# Fitting an antibody to a charged, partly nonpolar surface

This site poses a problem of mixed chemistry. Arginines and acidic residues lie beside leucine, alanine and proline, so a binder must cover nonpolar surface without stranding charges away from water. The target is an alcohol dehydrogenase-like C-terminal domain-containing protein from Brevibacterium, possibly a single domain of it, and the binder is an antibody Fv. Every structure and binding outcome here is computed, not measured.

Target: MAGTASIGLVREAALRPGETIVVGSASGAVGTAIVRLAAVMGARVVAGASTGDEHWVSDCGADLVIDKHAPDYYMQVERAAPRGVDVWWDASGDDDFEKSVPLLAHGARVIVMAGMQSSPRVPINQLYTRDASVLGFAISNASAADLAEAAKVINQMLATGRLKGRVGATFHLAEAADAHRALEAGGVYGRLLIVP

Starting Fv: VH: QVQLQQPGAELVQPGTSVRLSCKASGYTSTNRFMHWVKQRPGQGLEWIGEISLVTGNTNYNEKFKTKATLTVDKSSSTAYMQLSSLTSEDSAVYYCTRGTPRGDALAYWGQGTLVTVSA VL: DIQMTQSPASLSASVGETVTITCRASGNIKDDFAWYQQKQGKSPQLLVYNTDDLEDGVPSRFSGSESGTQYSLKINSLQPEDFGSYYCQHSDYVKTTFGSGTKLELK

Numbering is sequential along each chain. At the start, heavy-chain R32 forms a salt bridge with target E78, which also hydrogen-bonds to heavy-chain S52, T55 and N57. Heavy-chain F33 rests against target E78, R79 and P82, and light-chain Y93 against target R44, L64 and A80. Each round modifies the best design so far, called the reference.

## Round 1

Heavy-chain F33S + D104Y greatly underperforms the starting design in silico. No reliable pose emerges. Serine removes the CDR-H1 ring that covers target E78, R79 and P82, while tyrosine replaces a CDR-H3 carboxylate near that proline. Either change could be responsible, and both are discarded.

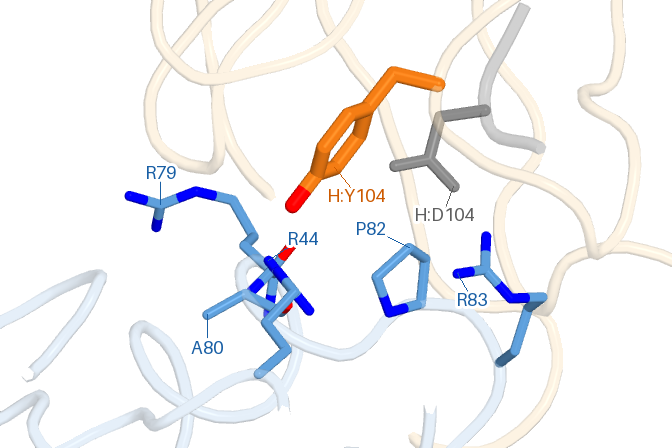
Heavy-chain D104Y, overlaid on the earlier pose near target R44, R79, A80, P82 and R83, with the old side chain gray, the new one orange and target residues blue. Dashes in these pictures mark polar contacts in a single prediction; only those that persist from model to model count as bonds in the text.

## Round 2

Heavy-chain T100S + light-chain V94F is a better predicted binder and becomes the reference. In CDR-L3, valine only grazes target R79, whereas phenylalanine lies against both Q76 and R79. Heavy-chain position 100 remains at the fringe of target R83. The added ring surface is the likelier explanation, though it is not tested alone.

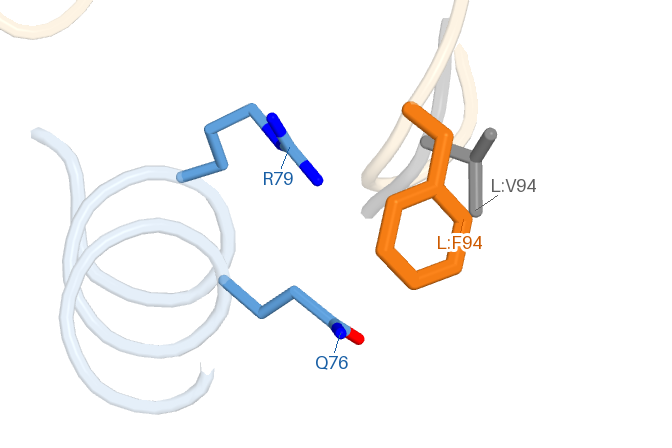
Light-chain V94F beside target Q76 and R79.

## Round 3

With heavy-chain G99I + light-chain D31G, the modelled interaction gets stronger, and both are kept. Isoleucine gives CDR-H3 a nonpolar contact with target P82 that glycine lacked. Light-chain position 31 makes no consistent contact either way.

Elsewhere, heavy-chain G103 gains a backbone hydrogen bond to target R83, heavy-chain D104 pairs with target R44, and light-chain F94 reaches target L64. Heavy-chain R32 loses its bond to the target L104 backbone. The loops appear to settle differently, so the benefit may be partly indirect.

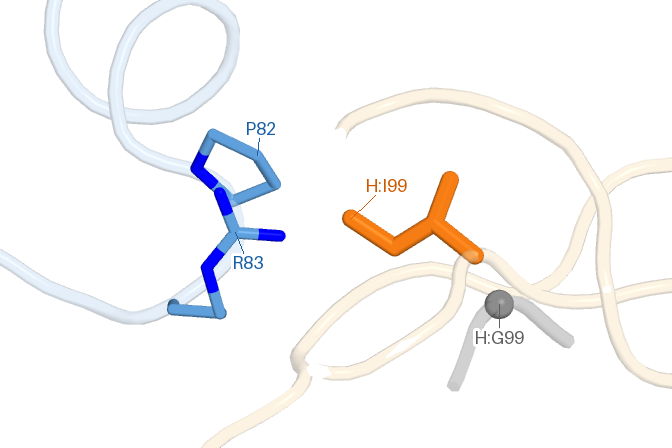
Heavy-chain G99I beside target P82 and R83.

## Round 4

Heavy-chain V54L + N57R + light-chain Y93T makes predicted binding much weaker. The model finds no dependable arrangement. Heavy-chain V54 was peripheral, but N57 hydrogen-bonded to target E78 and the M75 backbone, a geometry the longer arginine may not reproduce. Threonine also removes the light-chain ring covering target R44, L64 and A80. The reference stands.

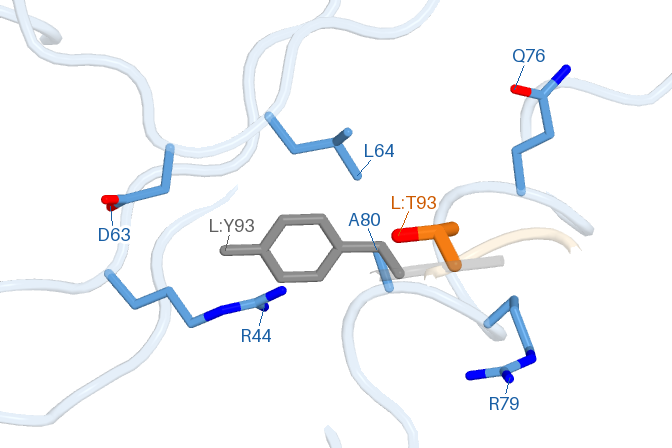
Light-chain Y93T with target R44, D63, L64, Q76, R79 and A80.

## Round 5

Heavy-chain G103D + light-chain F94Y leaves predicted binding essentially unchanged, and neither is adopted. Heavy-chain position 103 bonds to target R83 through its backbone, which aspartate preserves. The tyrosine gains a hydrogen bond to target Q76 but gives up packing against I66 and R79, plausibly an even trade.

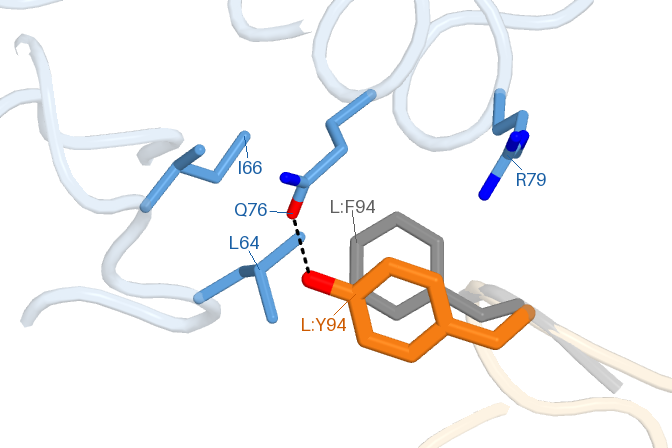
Light-chain F94Y with target L64, I66, Q76 and R79.

## Round 6

Heavy-chain S29D + N31S + light-chain Y93F outperforms the reference in silico and replaces it. Phenylalanine keeps the packing against target R44, L64 and A80 and extends it to D63. The tyrosine no longer had its initial hydrogen bond to target R44, so its hydroxyl may have been dispensable. The CDR-H1 substitutions make little or no contact, but their contribution cannot be excluded.

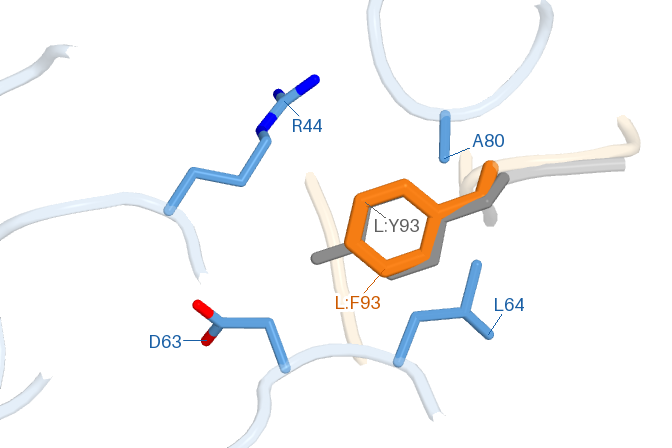
Light-chain Y93F with target R44, D63, L64 and A80.

## Round 7

Heavy-chain F33R + T58I + S100N is a far poorer predicted binder and is dropped. Its placement on the target is uncertain. Arginine exchanges a ring for positive charge next to target R79, where repulsion is plausible. The replaced threonine and serine made backbone hydrogen bonds to target R79 and R83, respectively, which new side chains could disturb indirectly.

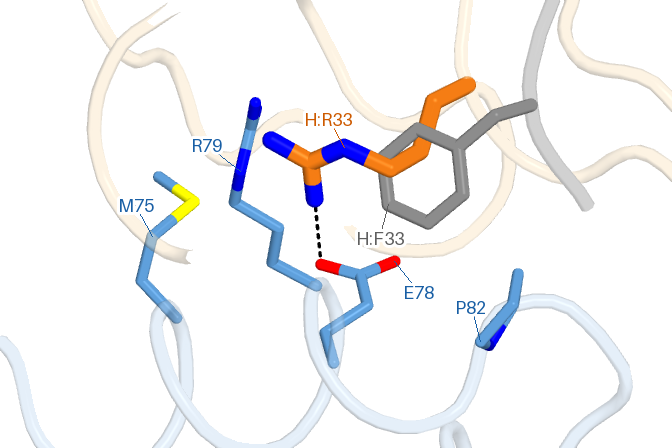
Heavy-chain F33R with target M75, E78, R79 and P82.

## Round 8

Heavy-chain I99W + P101Y + D104M is predicted to destabilize the complex severely and is rejected. Methionine loses the aspartate's salt bridges to target R44 and R83. Tryptophan covers target R79 and P82 instead of P82 and R83, while the tyrosine stays peripheral. Heavy-chain T58 and S100 lose their backbone bonds. A new salt bridge from heavy-chain E50 to target R79 apparently cannot compensate.

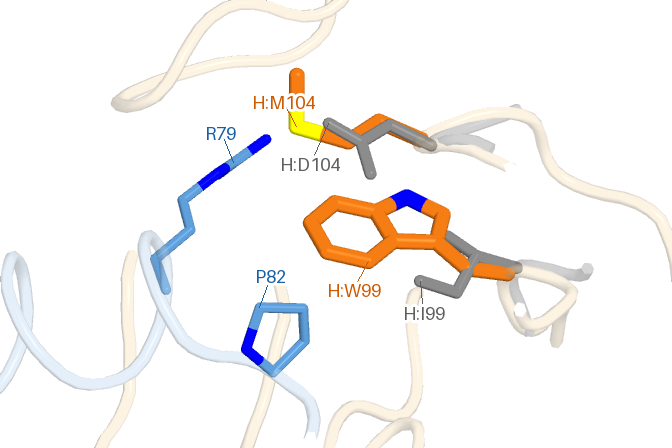
Heavy-chain I99W and D104M near target R79 and P82, with the old binder overlaid on the new pose.

## Round 9

The modelled interaction gets much weaker with heavy-chain T58Q + light-chain F93D, so the reference remains. The new aspartate pairs with target R44, but heavy-chain D104 loses that same partner. A carboxylate also seems a poor replacement for a ring beside nonpolar target L64 and A80. Meanwhile, heavy-chain position 58 loses its backbone bond to target R79, and I99 slips off target R83.

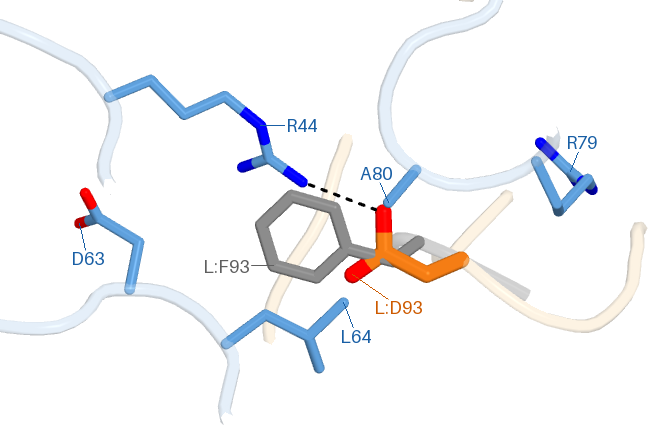
Light-chain F93D with target R44, D63, L64, R79 and A80.

## Round 10

Heavy-chain I99Q + light-chain D53E underperforms in silico and is set aside. Glutamine still meets target P82 but loses R83, and neighboring heavy-chain S100 loses its bond to that arginine. This occurs despite new CDR-H1 bonds to the target backbone. Light-chain position 53 has no lasting contact, so the loss of branched, nonpolar isoleucine is the more probable cause.

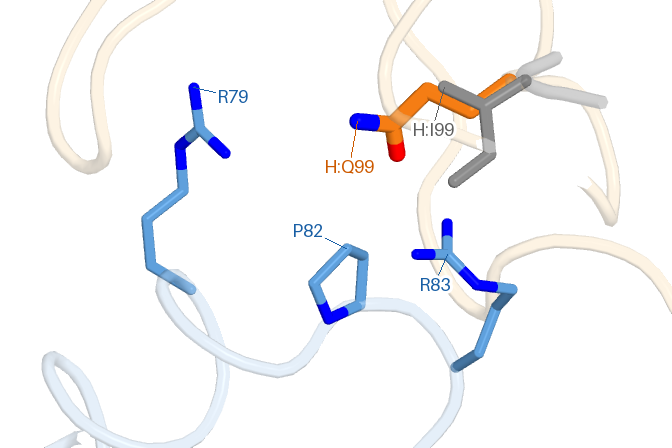
Heavy-chain I99Q with target R79, P82 and R83.

## Round 11

Predicted binding is weaker for heavy-chain F33Y + G103D, and neither is retained. Tyrosine preserves the ring contacts and adds a hydrogen bond to the target R79 backbone, yet heavy-chain T58 and S100 lose their backbone bonds. The aspartate keeps its bond to target R83 and was tolerated in round 5, suggesting that accommodating the hydroxyl strains the fit.

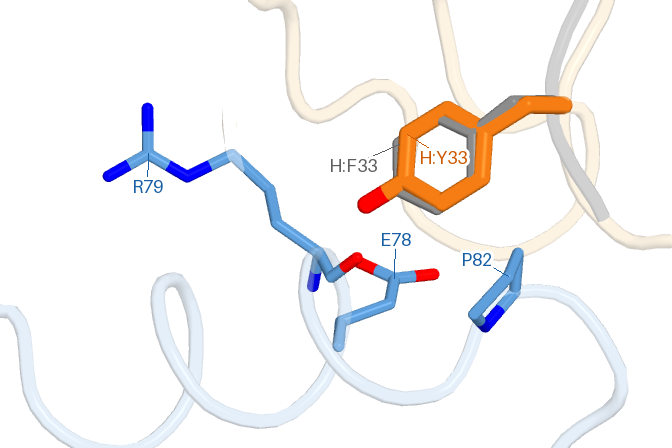
Heavy-chain F33Y with target E78, R79 and P82.

## Round 12

Heavy-chain S52G + light-chain K30Q yields a much poorer predicted binder and goes no further. Glycine removes the CDR-H2 hydroxyl that bonds to target E78, and heavy-chain T58 loses its bond to target R79. Light-chain position 30 makes no regular contact before or after. The serine probably matters most, since a partly buried carboxylate needs hydrogen-bond donors.

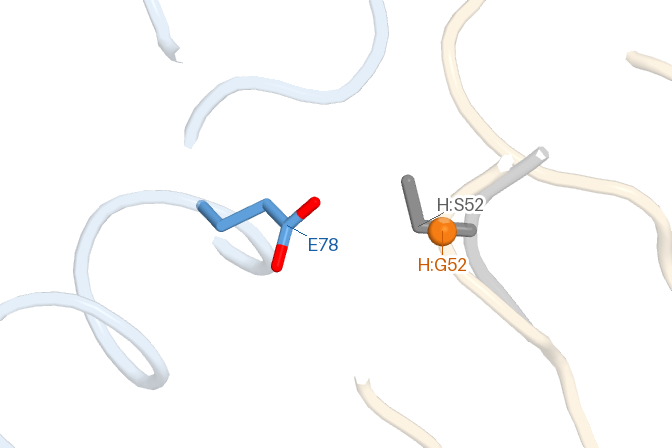
Heavy-chain S52G beside target E78.

## Round 13

Heavy-chain D29F + V54N + D104L falls far below the reference in predicted binding and is discarded. Leucine touches target P82 but forfeits the salt bridges to R44 and R83. Asparagine gains a bond to the target P102 backbone, while the phenylalanine finds no stable partner. Heavy-chain R32 also loses its salt bridge to target E78. The new contacts seem insufficient to repay the lost charge pairing.

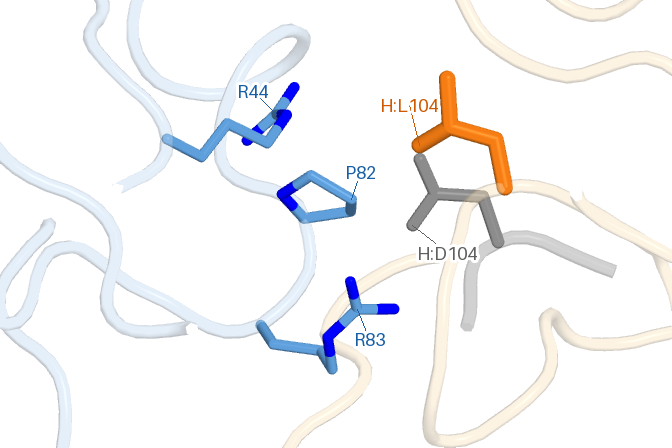
Heavy-chain D104L with target R44, P82 and R83.

## Round 14

Heavy-chain F33K + N59S greatly underperforms in silico, leaving the reference in place. No trustworthy pose is found. Both original side chains lay against target R79. Serine offers less reach, and lysine, like serine and arginine earlier at heavy-chain position 33, lacks the flat surface that appears to suit this spot.

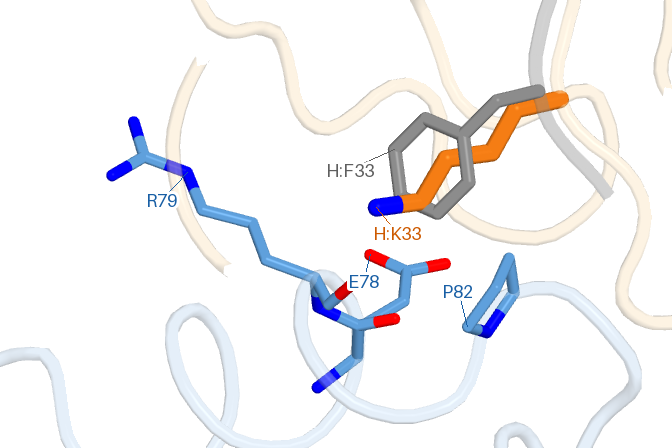
Heavy-chain F33K with target E78, R79 and P82.

## Round 15

Light-chain K30Q + F93M + F94L is predicted to destabilize the complex and is not kept. Methionine reaches the same target residues as the ring it replaces, but leucine retains only target L64, losing Q76 and R79. Glutamine merely brushes target D63. Heavy-chain T58 and I99 also lose contacts, suggesting that the CDR-L3 rings help seat both chains.

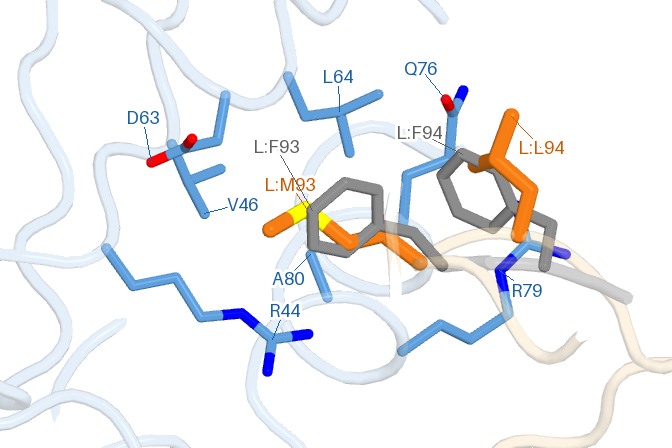
Light-chain F93M and F94L with target R44, V46, D63, L64, Q76, R79 and A80.

## Round 16

Heavy-chain T30S + T55I performs about as well as the reference in silico and is not adopted. Heavy-chain position 30 stays at the edge of target P82 and R83. Isoleucine still rests against target E78 but cannot hydrogen-bond to it, so this particular donor appears expendable.

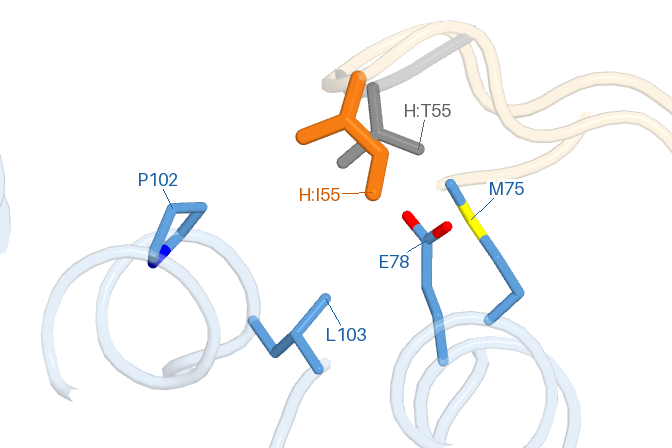
Heavy-chain T55I with target M75, E78, P102 and L103.

## What the target asks of a binder

The best design comes from round 6 and carries heavy-chain S29D + N31S + G99I + T100S and light-chain D31G + Y93F + V94F. It is a far better predicted binder than the starting Fv, with a confidently modelled interface.

Final Fv: VH: QVQLQQPGAELVQPGTSVRLSCKASGYTDTSRFMHWVKQRPGQGLEWIGEISLVTGNTNYNEKFKTKATLTVDKSSSTAYMQLSSLTSEDSAVYYCTRISPRGDALAYWGQGTLVTVSA VL: DIQMTQSPASLSASVGETVTITCRASGNIKGDFAWYQQKQGKSPQLLVYNTDDLEDGVPSRFSGSESGTQYSLKINSLQPEDFGSYYCQHSDFFKTTFGSGTKLELK

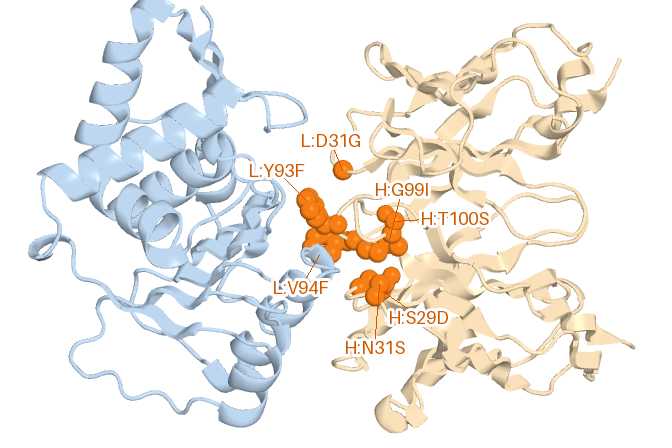
The final complex, with the target pale blue, the binder pale orange and side chains that differ from the start as orange spheres.

The predictions favor nonpolar cover across the site: heavy-chain F33 over target E78, R79 and P82, heavy-chain I99 against target P82 and R83, and light-chain F93 and F94 around target L64. Tyrosine appears tolerable at light-chain position 94.

They also favor well-placed polar partners. Heavy-chain R32, S52 and N57 surround target E78, while heavy-chain D104 supplies negative charge to target R44 and R83. Backbone bonds from heavy-chain T58, S100 and G103 complete the fit.

The models discourage replacing heavy-chain F33, neutralizing D104, removing the S52 hydroxyl, or putting small polar residues at light-chain position 93. Because substitutions were tested in groups, these preferences remain inferences. Throughout, a new hydrogen bond or salt bridge gives no predicted advantage when established contacts are lost along with it.